The binder, a nanobody, covered a surface made mostly of β-strands on an S1 motif domain-containing protein from Odoribacter. Nonpolar side chains and histidines lined these strands, with acidic residues nearby and loops and a helix at the margins.

Target sequence: MKGFEICINDAAPIVAMTDSLVTLIISVGYADGDDMHIGGMDSKSNHLIWMNKKMSLGDKIKVRVREIDIASPLHMRYPSDREEMKKEYYKLKKKLEEEGKL

Starting nanobody: DVQLQESGGGSVQAGGSLTLSCTASGLVSSIFSAGWYRQAPGKERELIATIVLLSITKYKDSVQGRFIITRDNTGDNTKSTVTLQMNRLKPEDTAVYYCNTWDRKKYVNTWGQGTRVTVSS

The two are predicted to dock like this:
């Protein structure tokens, strides 16, 4: 799927990809302060975050749009609905009980 | 710390239009997405329209081409208004409609209290 490969100050790349929307937000100015956000949403409307970073003078960012098979590990995945969170909790709990881990 | 105020619900005959409004106040600059959900009697809550940032929209197929979500920031990023223009309303659009926002820095969903929409045949 299409996604972003992002290098910050020549560090190891962050590879952001999902089945719906990937966003890179970079802001500099007076209104909101300076920040960088690598995130998006999946097809189930979960919010995905790979990185939030405060921007500094001299920061260098390289961005490539490419085909990606495997994204970097998420920093955060947040479900959009509390009822979906409950369903995921119950599904995990049942799986662990069947495996004898509860 | 975002607070939501919803308005614009009510009753309308099939084929009519309604506009729902949801105003977020507080620190609105980090609101990544906003959306409208609805819950019809006896059904699960469903996401029907999403806006990411100020302009990237996605719709459920059942409302595509009839509903329009928009978002505008005002007040030097202290207010954000999310609007759902609902056109060619059908009785099956009868539901309680909920506004939602998600903050990308605090990882918080904020929900409106719900606005009833009734579409009579």
């Amino acid at each position: 799927m299409k996604g972003f490969e992002i290098c910050i100050n020549d560090a190891a790349p962050i590879v952001a990809m999902t089945d719906s929307l990937v966003t890179l937000i970079i802001s500099v100015g007076y209104a909101d302060g300076d920040d960088m956000h690598i995130g998006g949403m999946d097809s189930k409307s979960n919010h995905l975050i790979w990185m939030n970073k405060k921007m500094s003078l001299g920061d260098k960012i390289k961005v490539r749009v490419r085909e990606i098979d495997i994204a970097s590990p998420l920093h955060m995945r947040y479900p959009s609905d509390r009822e979906e969170m409950k369903k995921e909790y119950y599904k995990l709990k049942k799986k662990l009980e069947e495996e004898g881990k509860l | 710390d975002v607070q939501l105020q919803e308005s614009g619900g009510g009753s309308v005959q099939a084929g009519g239009s309604l506009t729902l409004s949801c105003t977020a106040s507080g620190l609105v600059s980090s609101i990544f997405s906003a959306g409208w959900y609805r819950q019809a009697p006896g059904k699960e809550r469903e996401l029907i329209a999403t806006i990411v940032l100020l302009s990237i929209t996605k719709y459920k197929d059942s409302v595509q081409g009839r509903f329009i979500i928009t978002r505008d920031n005002t007040g030097d990023n202290t207010k954000s208004t999310v609007t759902l223009q609902m056109n060619r309303l059908k009785p099956e659009d009868t539901a309680v409609y909920y506004c939602n926002t998600w903050d990308r820095k605090k990882y918080v969903n904020t929900w409106g209290q719900g606005t009833r929409v009734t579409v009579s045949s």

Residues are numbered sequentially along each chain, without an antibody numbering scheme. Nothing was measured in a lab: the structures were predicted, and each effect was judged from the computed interface.

At the start, the binder's CDR1 laid F32 across the strands, CDR2 met target L21 and M41, and CDR3 reached from target D35 to Y78. Each trial mutated the working design, the best binder so far, and was compared with it.

## Trial 1: Position 30

S30->R, in CDR1, left predicted binding about the same. Serine had no steady contact, while arginine formed a salt bridge with target D32. Binder K58 also gained a hydrogen bond to the backbone of target S43. These additions brought no clear benefit, so the starting sequence remained the working design.

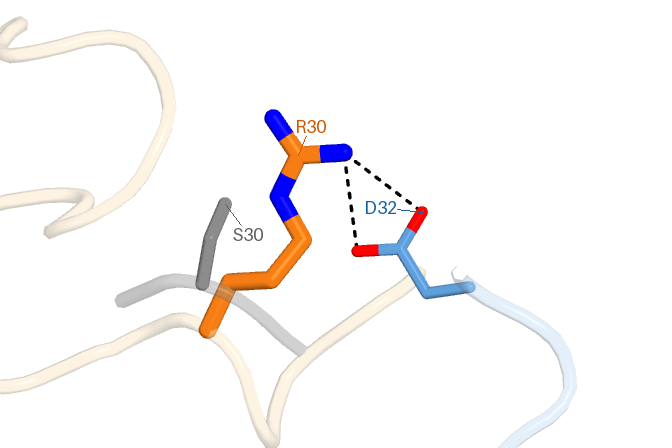
S30->R beside target D32, with the old side chain gray, the new one orange and target residues blue. In every panel, a dashed line is a polar contact in that particular model; some don't hold up in repeat predictions, and the text doesn't count them.

## Trial 2: Positions 53 and 104

L53->K/R104->H ranked far lower. In CDR2, L53 had grazed target I25. In CDR3, R104 had formed a salt bridge with target D35, packed against H37 and made a backbone hydrogen bond with N52. The variant could not be placed reliably on the target, leaving its contacts unknown and the blame unassigned. Both mutations were dropped.

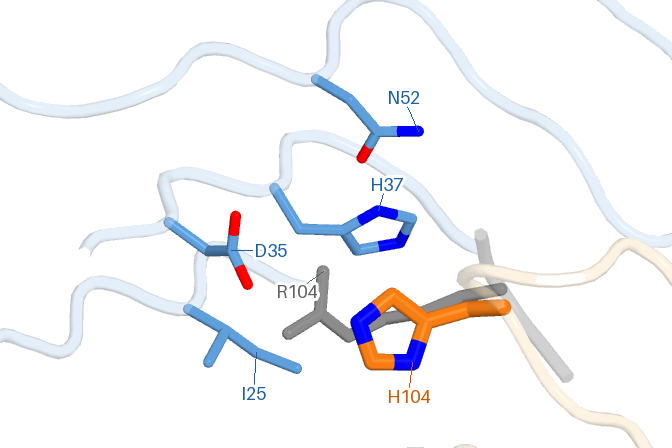
R104->H with target I25, D35, H37 and N52.

## Trial 3: Position 56

With I56->F, in CDR2, predicted affinity rose. Isoleucine had only brushed target L21, whereas phenylalanine packed against it, probably because the broad ring covered more nonpolar surface. Binder V52 also gained contact with target M41, and binder K58 bonded to the backbone of target S43. F56 joined the working design.

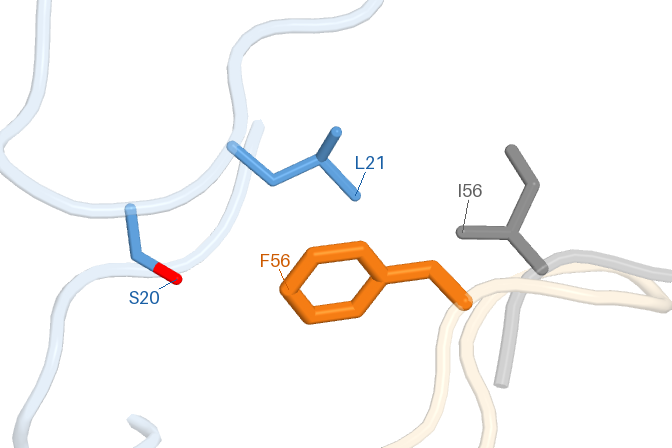
I56->F beside target S20 and L21.

## Trial 4: Positions 100 and 104

N100->D/R104->H, both in CDR3, gave a predicted loss. Position 100 had no steady contact before or after. H104 packed against and hydrogen-bonded to target H37 and made a backbone bond with N52, but lacked arginine's contact with target I25 and salt bridge to D35. A shorter, mostly neutral side chain plausibly suited this spot less, though D100 may have contributed. Neither was kept.

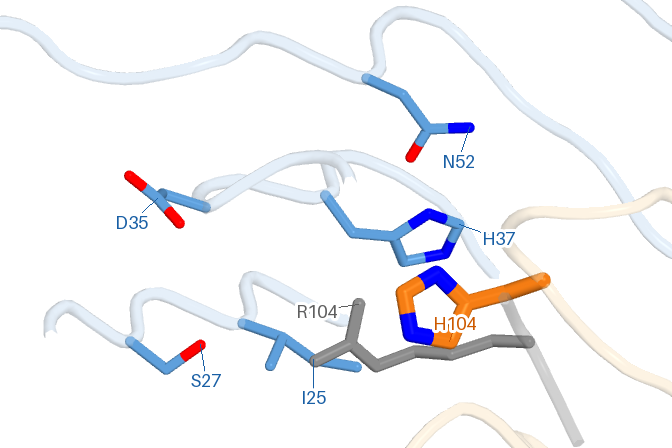
R104->H among target I25, S27, D35, H37 and N52.

## Trial 5: Positions 105 and 109

K105->R/N109->D, also in CDR3, was predicted to bind more tightly. R105 retained lysine's salt bridge to target D35, adding a hydrogen bond to the D32 backbone and packing against G33. Arginine's branched tip can serve several acceptors at once. D109 lay against target Y78, where N109 had lacked steady contact in the working design. Framework E44 also paired with target K86. Both mutations were carried forward, their separate contributions unresolved.

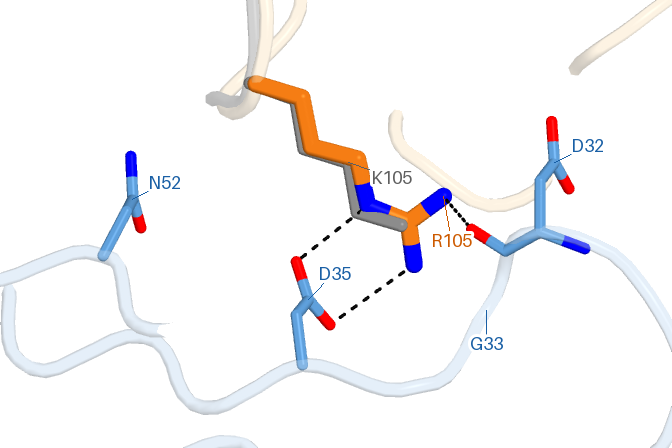
K105->R near target D32, G33, D35 and N52.

## Trial 6: Position 104

Predicted binding was weaker with R104->K. Lysine preserved the packing against target I25 and H37 and the backbone bond with N52, but lost the salt bridge to D35. Positive charge alone was apparently insufficient without arginine's reach and shape. R104 stayed.

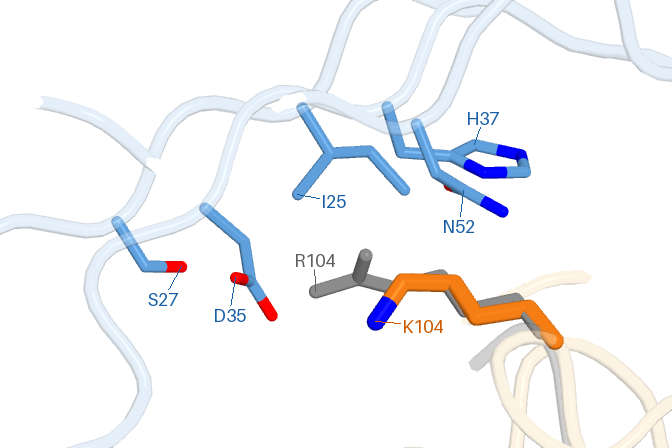
R104->K with target I25, S27, D35, H37 and N52.

## Trial 7: Position 52

V52->I, in CDR2, produced a large predicted loss. Both side chains packed against target L21 and M41, although framework E44 lost its salt bridge to target K86. The extra carbon may have crowded a snug site, but the contacts did not explain so large an effect. Valine was retained.

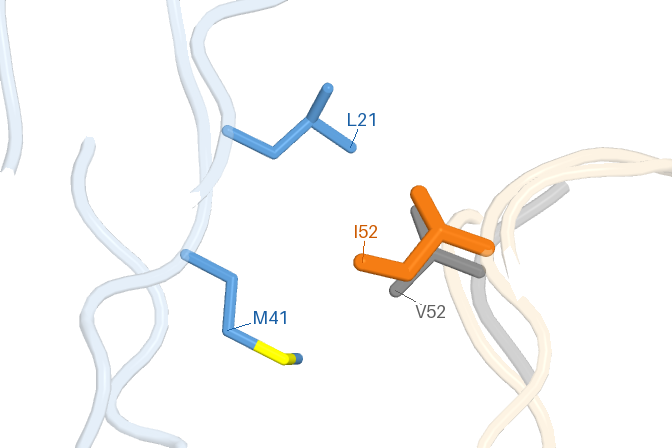
V52->I against target L21 and M41.

## Trial 8: Positions 32 and 53

Predicted affinity fell sharply with F32->M/L53->A. The F32 ring had covered target T23, I25, H37, G40 and H47, while methionine reached only I25 and H37. Alanine gave up L53's packing against target I25. Binder E44 and R104 also lost their bonds to target K86 and N52, respectively. Thinner nonpolar coverage was a likely cause, and the pair was discarded.

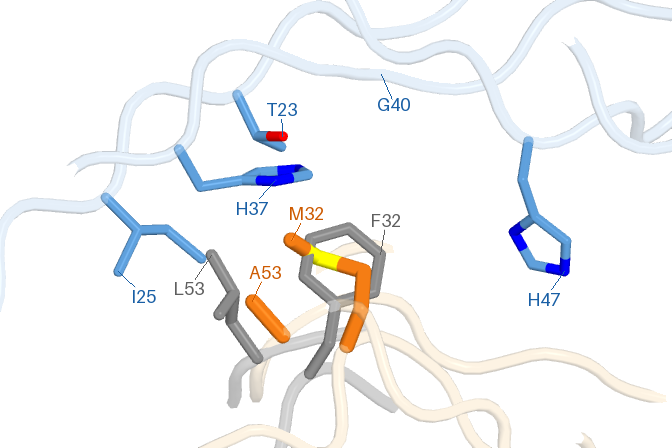
F32->M/L53->A over target T23, I25, H37, G40 and H47.

## Trial 9: Positions 53 and 105

L53->I/R105->T ranked lower. Isoleucine made only glancing contact with target I25, where leucine had packed. Short, uncharged threonine hardly reached target D35 and lost arginine's salt bridge there, along with its contacts to D32 and G33. Framework R45 gained a salt bridge to target D81, while framework E44 lost its own to target K86. Either mutation could have been responsible, and neither was adopted.

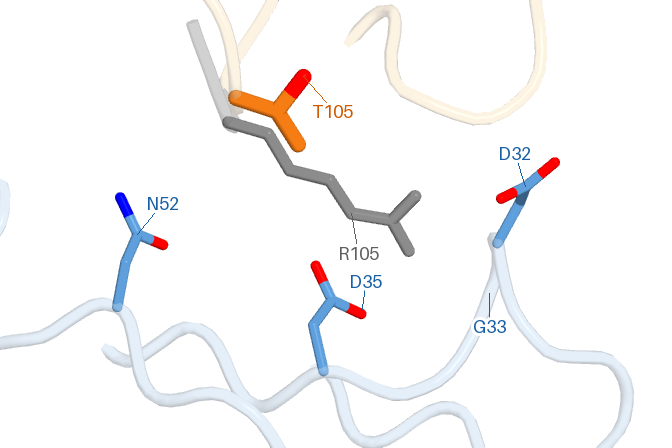
R105->T near target D32, G33, D35 and N52.

## Trial 10: Position 32

F32->H was predicted to bind much more weakly. Histidine hydrogen-bonded to target T23 but lost phenylalanine's broad packing, and neighbouring binder S33 lost its hydrogen bond to target H47. Together with the methionine variant, this suggested a need for a large, flat, nonpolar side chain. F32 remained.

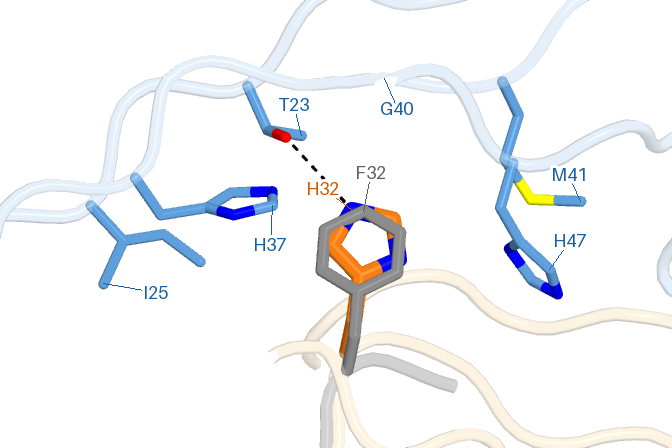
F32->H with target T23, I25, H37, G40, M41 and H47.

## Trial 11: Positions 56 and 105

F56->Y/R105->P ranked much lower. F56 had rested on target L21, and R105 had engaged target D32, G33 and D35. No dependable binding arrangement emerged for the variant. Proline removed a charge and could have distorted CDR3, but an effect of tyrosine's hydroxyl could not be excluded. The working design was unchanged.

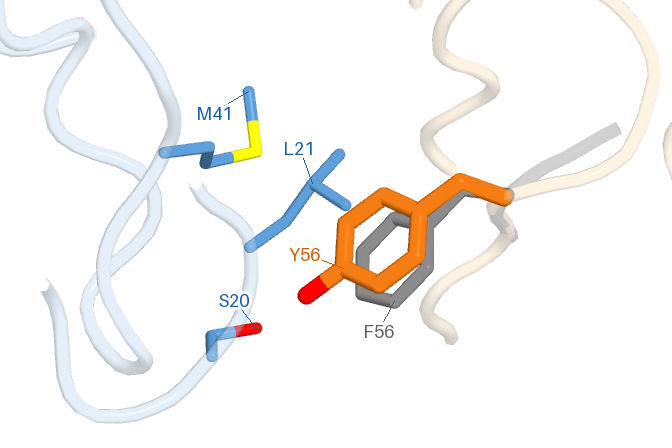
F56->Y near target S20, L21 and M41, with the variant overlaid on the earlier design's pose.

## Trial 12: Position 30

S30->R, tried on the current working design, gave a predicted gain. As in trial 1, arginine replaced a serine without steady contacts and paired with target D32. This time binder R105 also formed a salt bridge with that aspartate, and framework K60 paired with target E83, although framework E46 came close to that same negative charge. The benefit seemingly depended on the mutations acquired since, perhaps R105. R30 was carried forward.

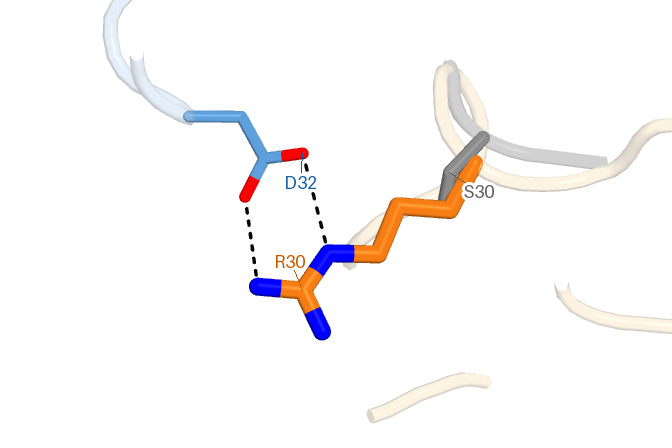
S30->R next to target D32.

## Trial 13: Position 104

R104->K lowered predicted affinity. Lysine again kept the contacts with target I25, H37 and N52 while missing the salt bridge to D35. Binder K58 also came away from target M41 and S45. The repeat supported the inference that arginine's link to the aspartate mattered, and R104 was kept.

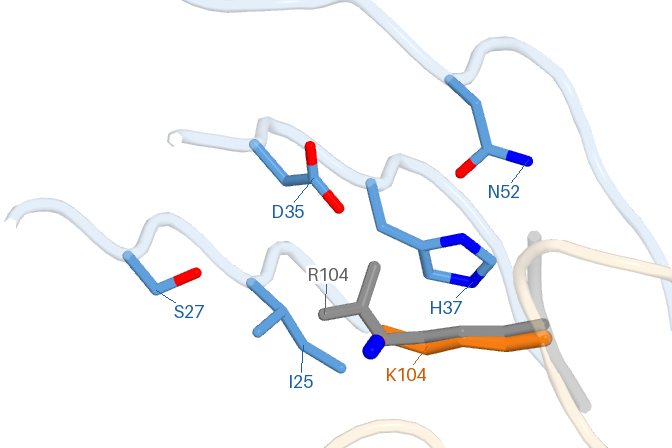
R104->K among target I25, S27, D35, H37 and N52.

## Trial 14: Position 107

With Y107->F, in CDR3, predicted binding was weaker. The ring still packed against target I49 and M76, but the hydrogen bond to N52 and contact with H75 disappeared. So did framework salt bridges to target R82 and E83. Tyrosine's hydroxyl probably helped position the ring, and Y107 stayed.

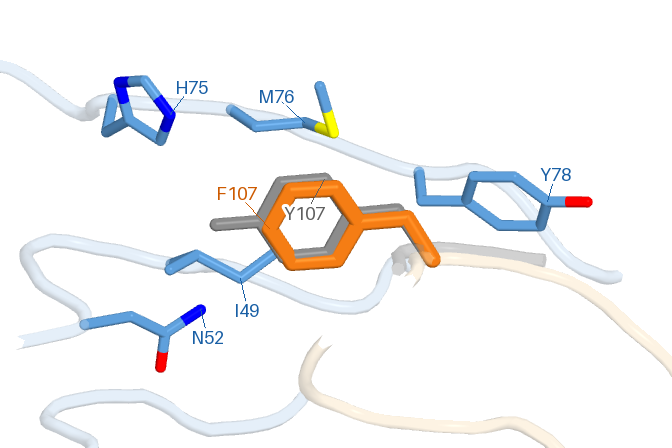
Y107->F with target I49, N52, H75, M76 and Y78.

## Trial 15: Position 29

S29->P, in CDR1, caused a steep fall in predicted affinity. Serine had skimmed target D32, and proline packed against target Y30 instead. Binder F32 and S33 both lost hold of target H47, and framework E44 separated from target K86. Proline's rigid backbone may have reshaped the loop at its neighbours' expense. It was rejected.

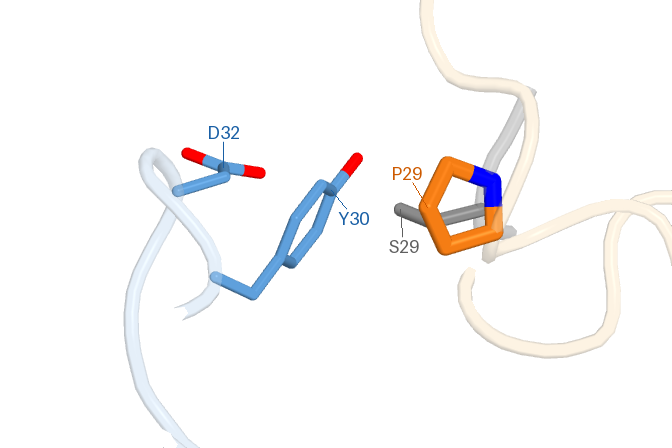
S29->P near target Y30 and D32.

## Trial 16: Positions 104 and 107

For R104->K/Y107->F, the predicted loss was large. Both positions kept their packing, but K104 lacked the salt bridge to target D35 and F107 the hydrogen bond to target N52. Framework E44 also lost its link to target R82. Each mutation had ranked lower alone, and their costs appeared to accumulate. Neither was carried forward.

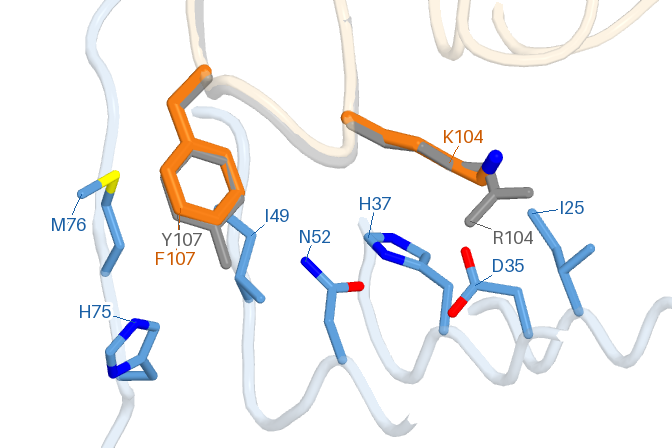
R104->K/Y107->F with target I25, D35, H37, I49, N52, H75 and M76.

## Trial 17: Position 102

W102->Y, in CDR3, ranked far lower. Tryptophan had spanned target H47, I49 and Y78, whereas tyrosine no longer packed against I49, probably because its ring was smaller. Framework K60 also lost its salt bridge to target E83, and framework E44 replaced E46 near that like charge. W102 was retained.

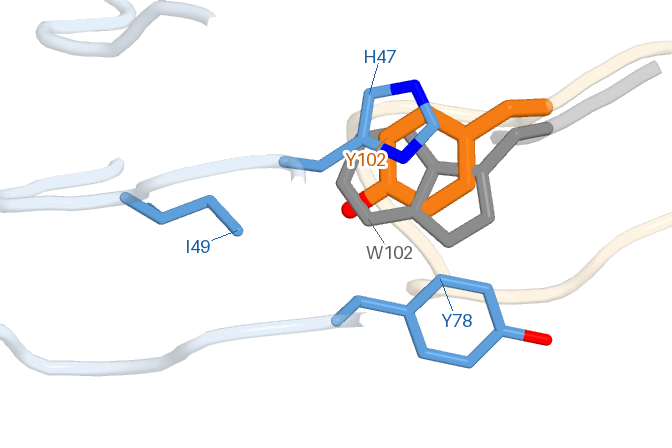
W102->Y against target H47, I49 and Y78.

## Trial 18: Position 109

D109->Q was predicted to bind more weakly. In the working design, aspartate packed against and hydrogen-bonded to target Y78. The longer, neutral glutamine merely grazed target S80, suggesting a poorer fit. Framework contacts with target D81 and R82 also vanished, despite new bonds from binder K58 to target D42 and S45. D109 stayed.

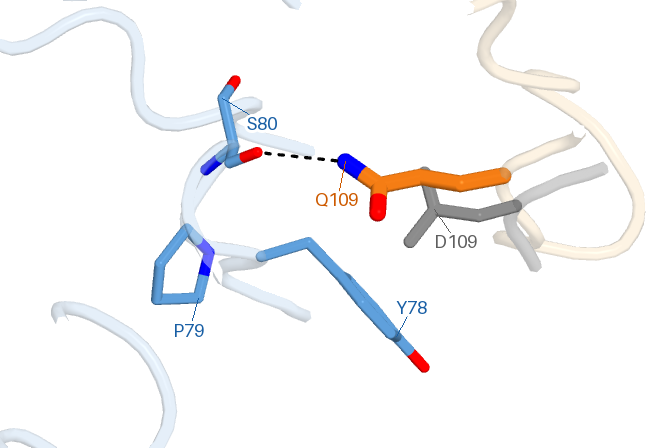
D109->Q near target Y78, P79 and S80.

## What the predictions favored

The best design carried S30->R/I56->F/K105->R/N109->D. It ranked far higher than the start, with a confidently modelled interface.

Final nanobody: DVQLQESGGGSVQAGGSLTLSCTASGLVSRIFSAGWYRQAPGKERELIATIVLLSFTKYKDSVQGRFIITRDNTGDNTKSTVTLQMNRLKPEDTAVYYCNTWDRRKYVDTWGQGTRVTVSS

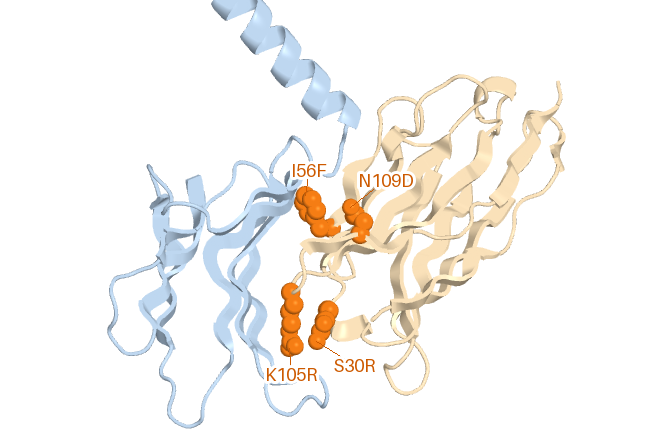
The final complex, with the target pale blue, the binder pale orange and side chains that differ from the start as orange spheres.

On the strands, the predictions favored broad aromatic side chains: binder F32 over the patch around target I25, F56 on target L21, and W102 across target H47, I49 and Y78. Beside them, valine suited position 52, and leucine remained at 53, though it was never varied alone.

At target D32 and D35, they favored arginines at binder positions 104 and 105, with R30 helping only in the later background. Binder Y107 and D109 supplied hydrogen bonds to target N52 and Y78, respectively.

The changes to avoid, on these predictions, were smaller or more polar replacements for F32 and W102, extra bulk at 52, proline at 29, glutamine at 109, and even conservative swaps that removed the salt bridge at 104 or the hydroxyl at 107.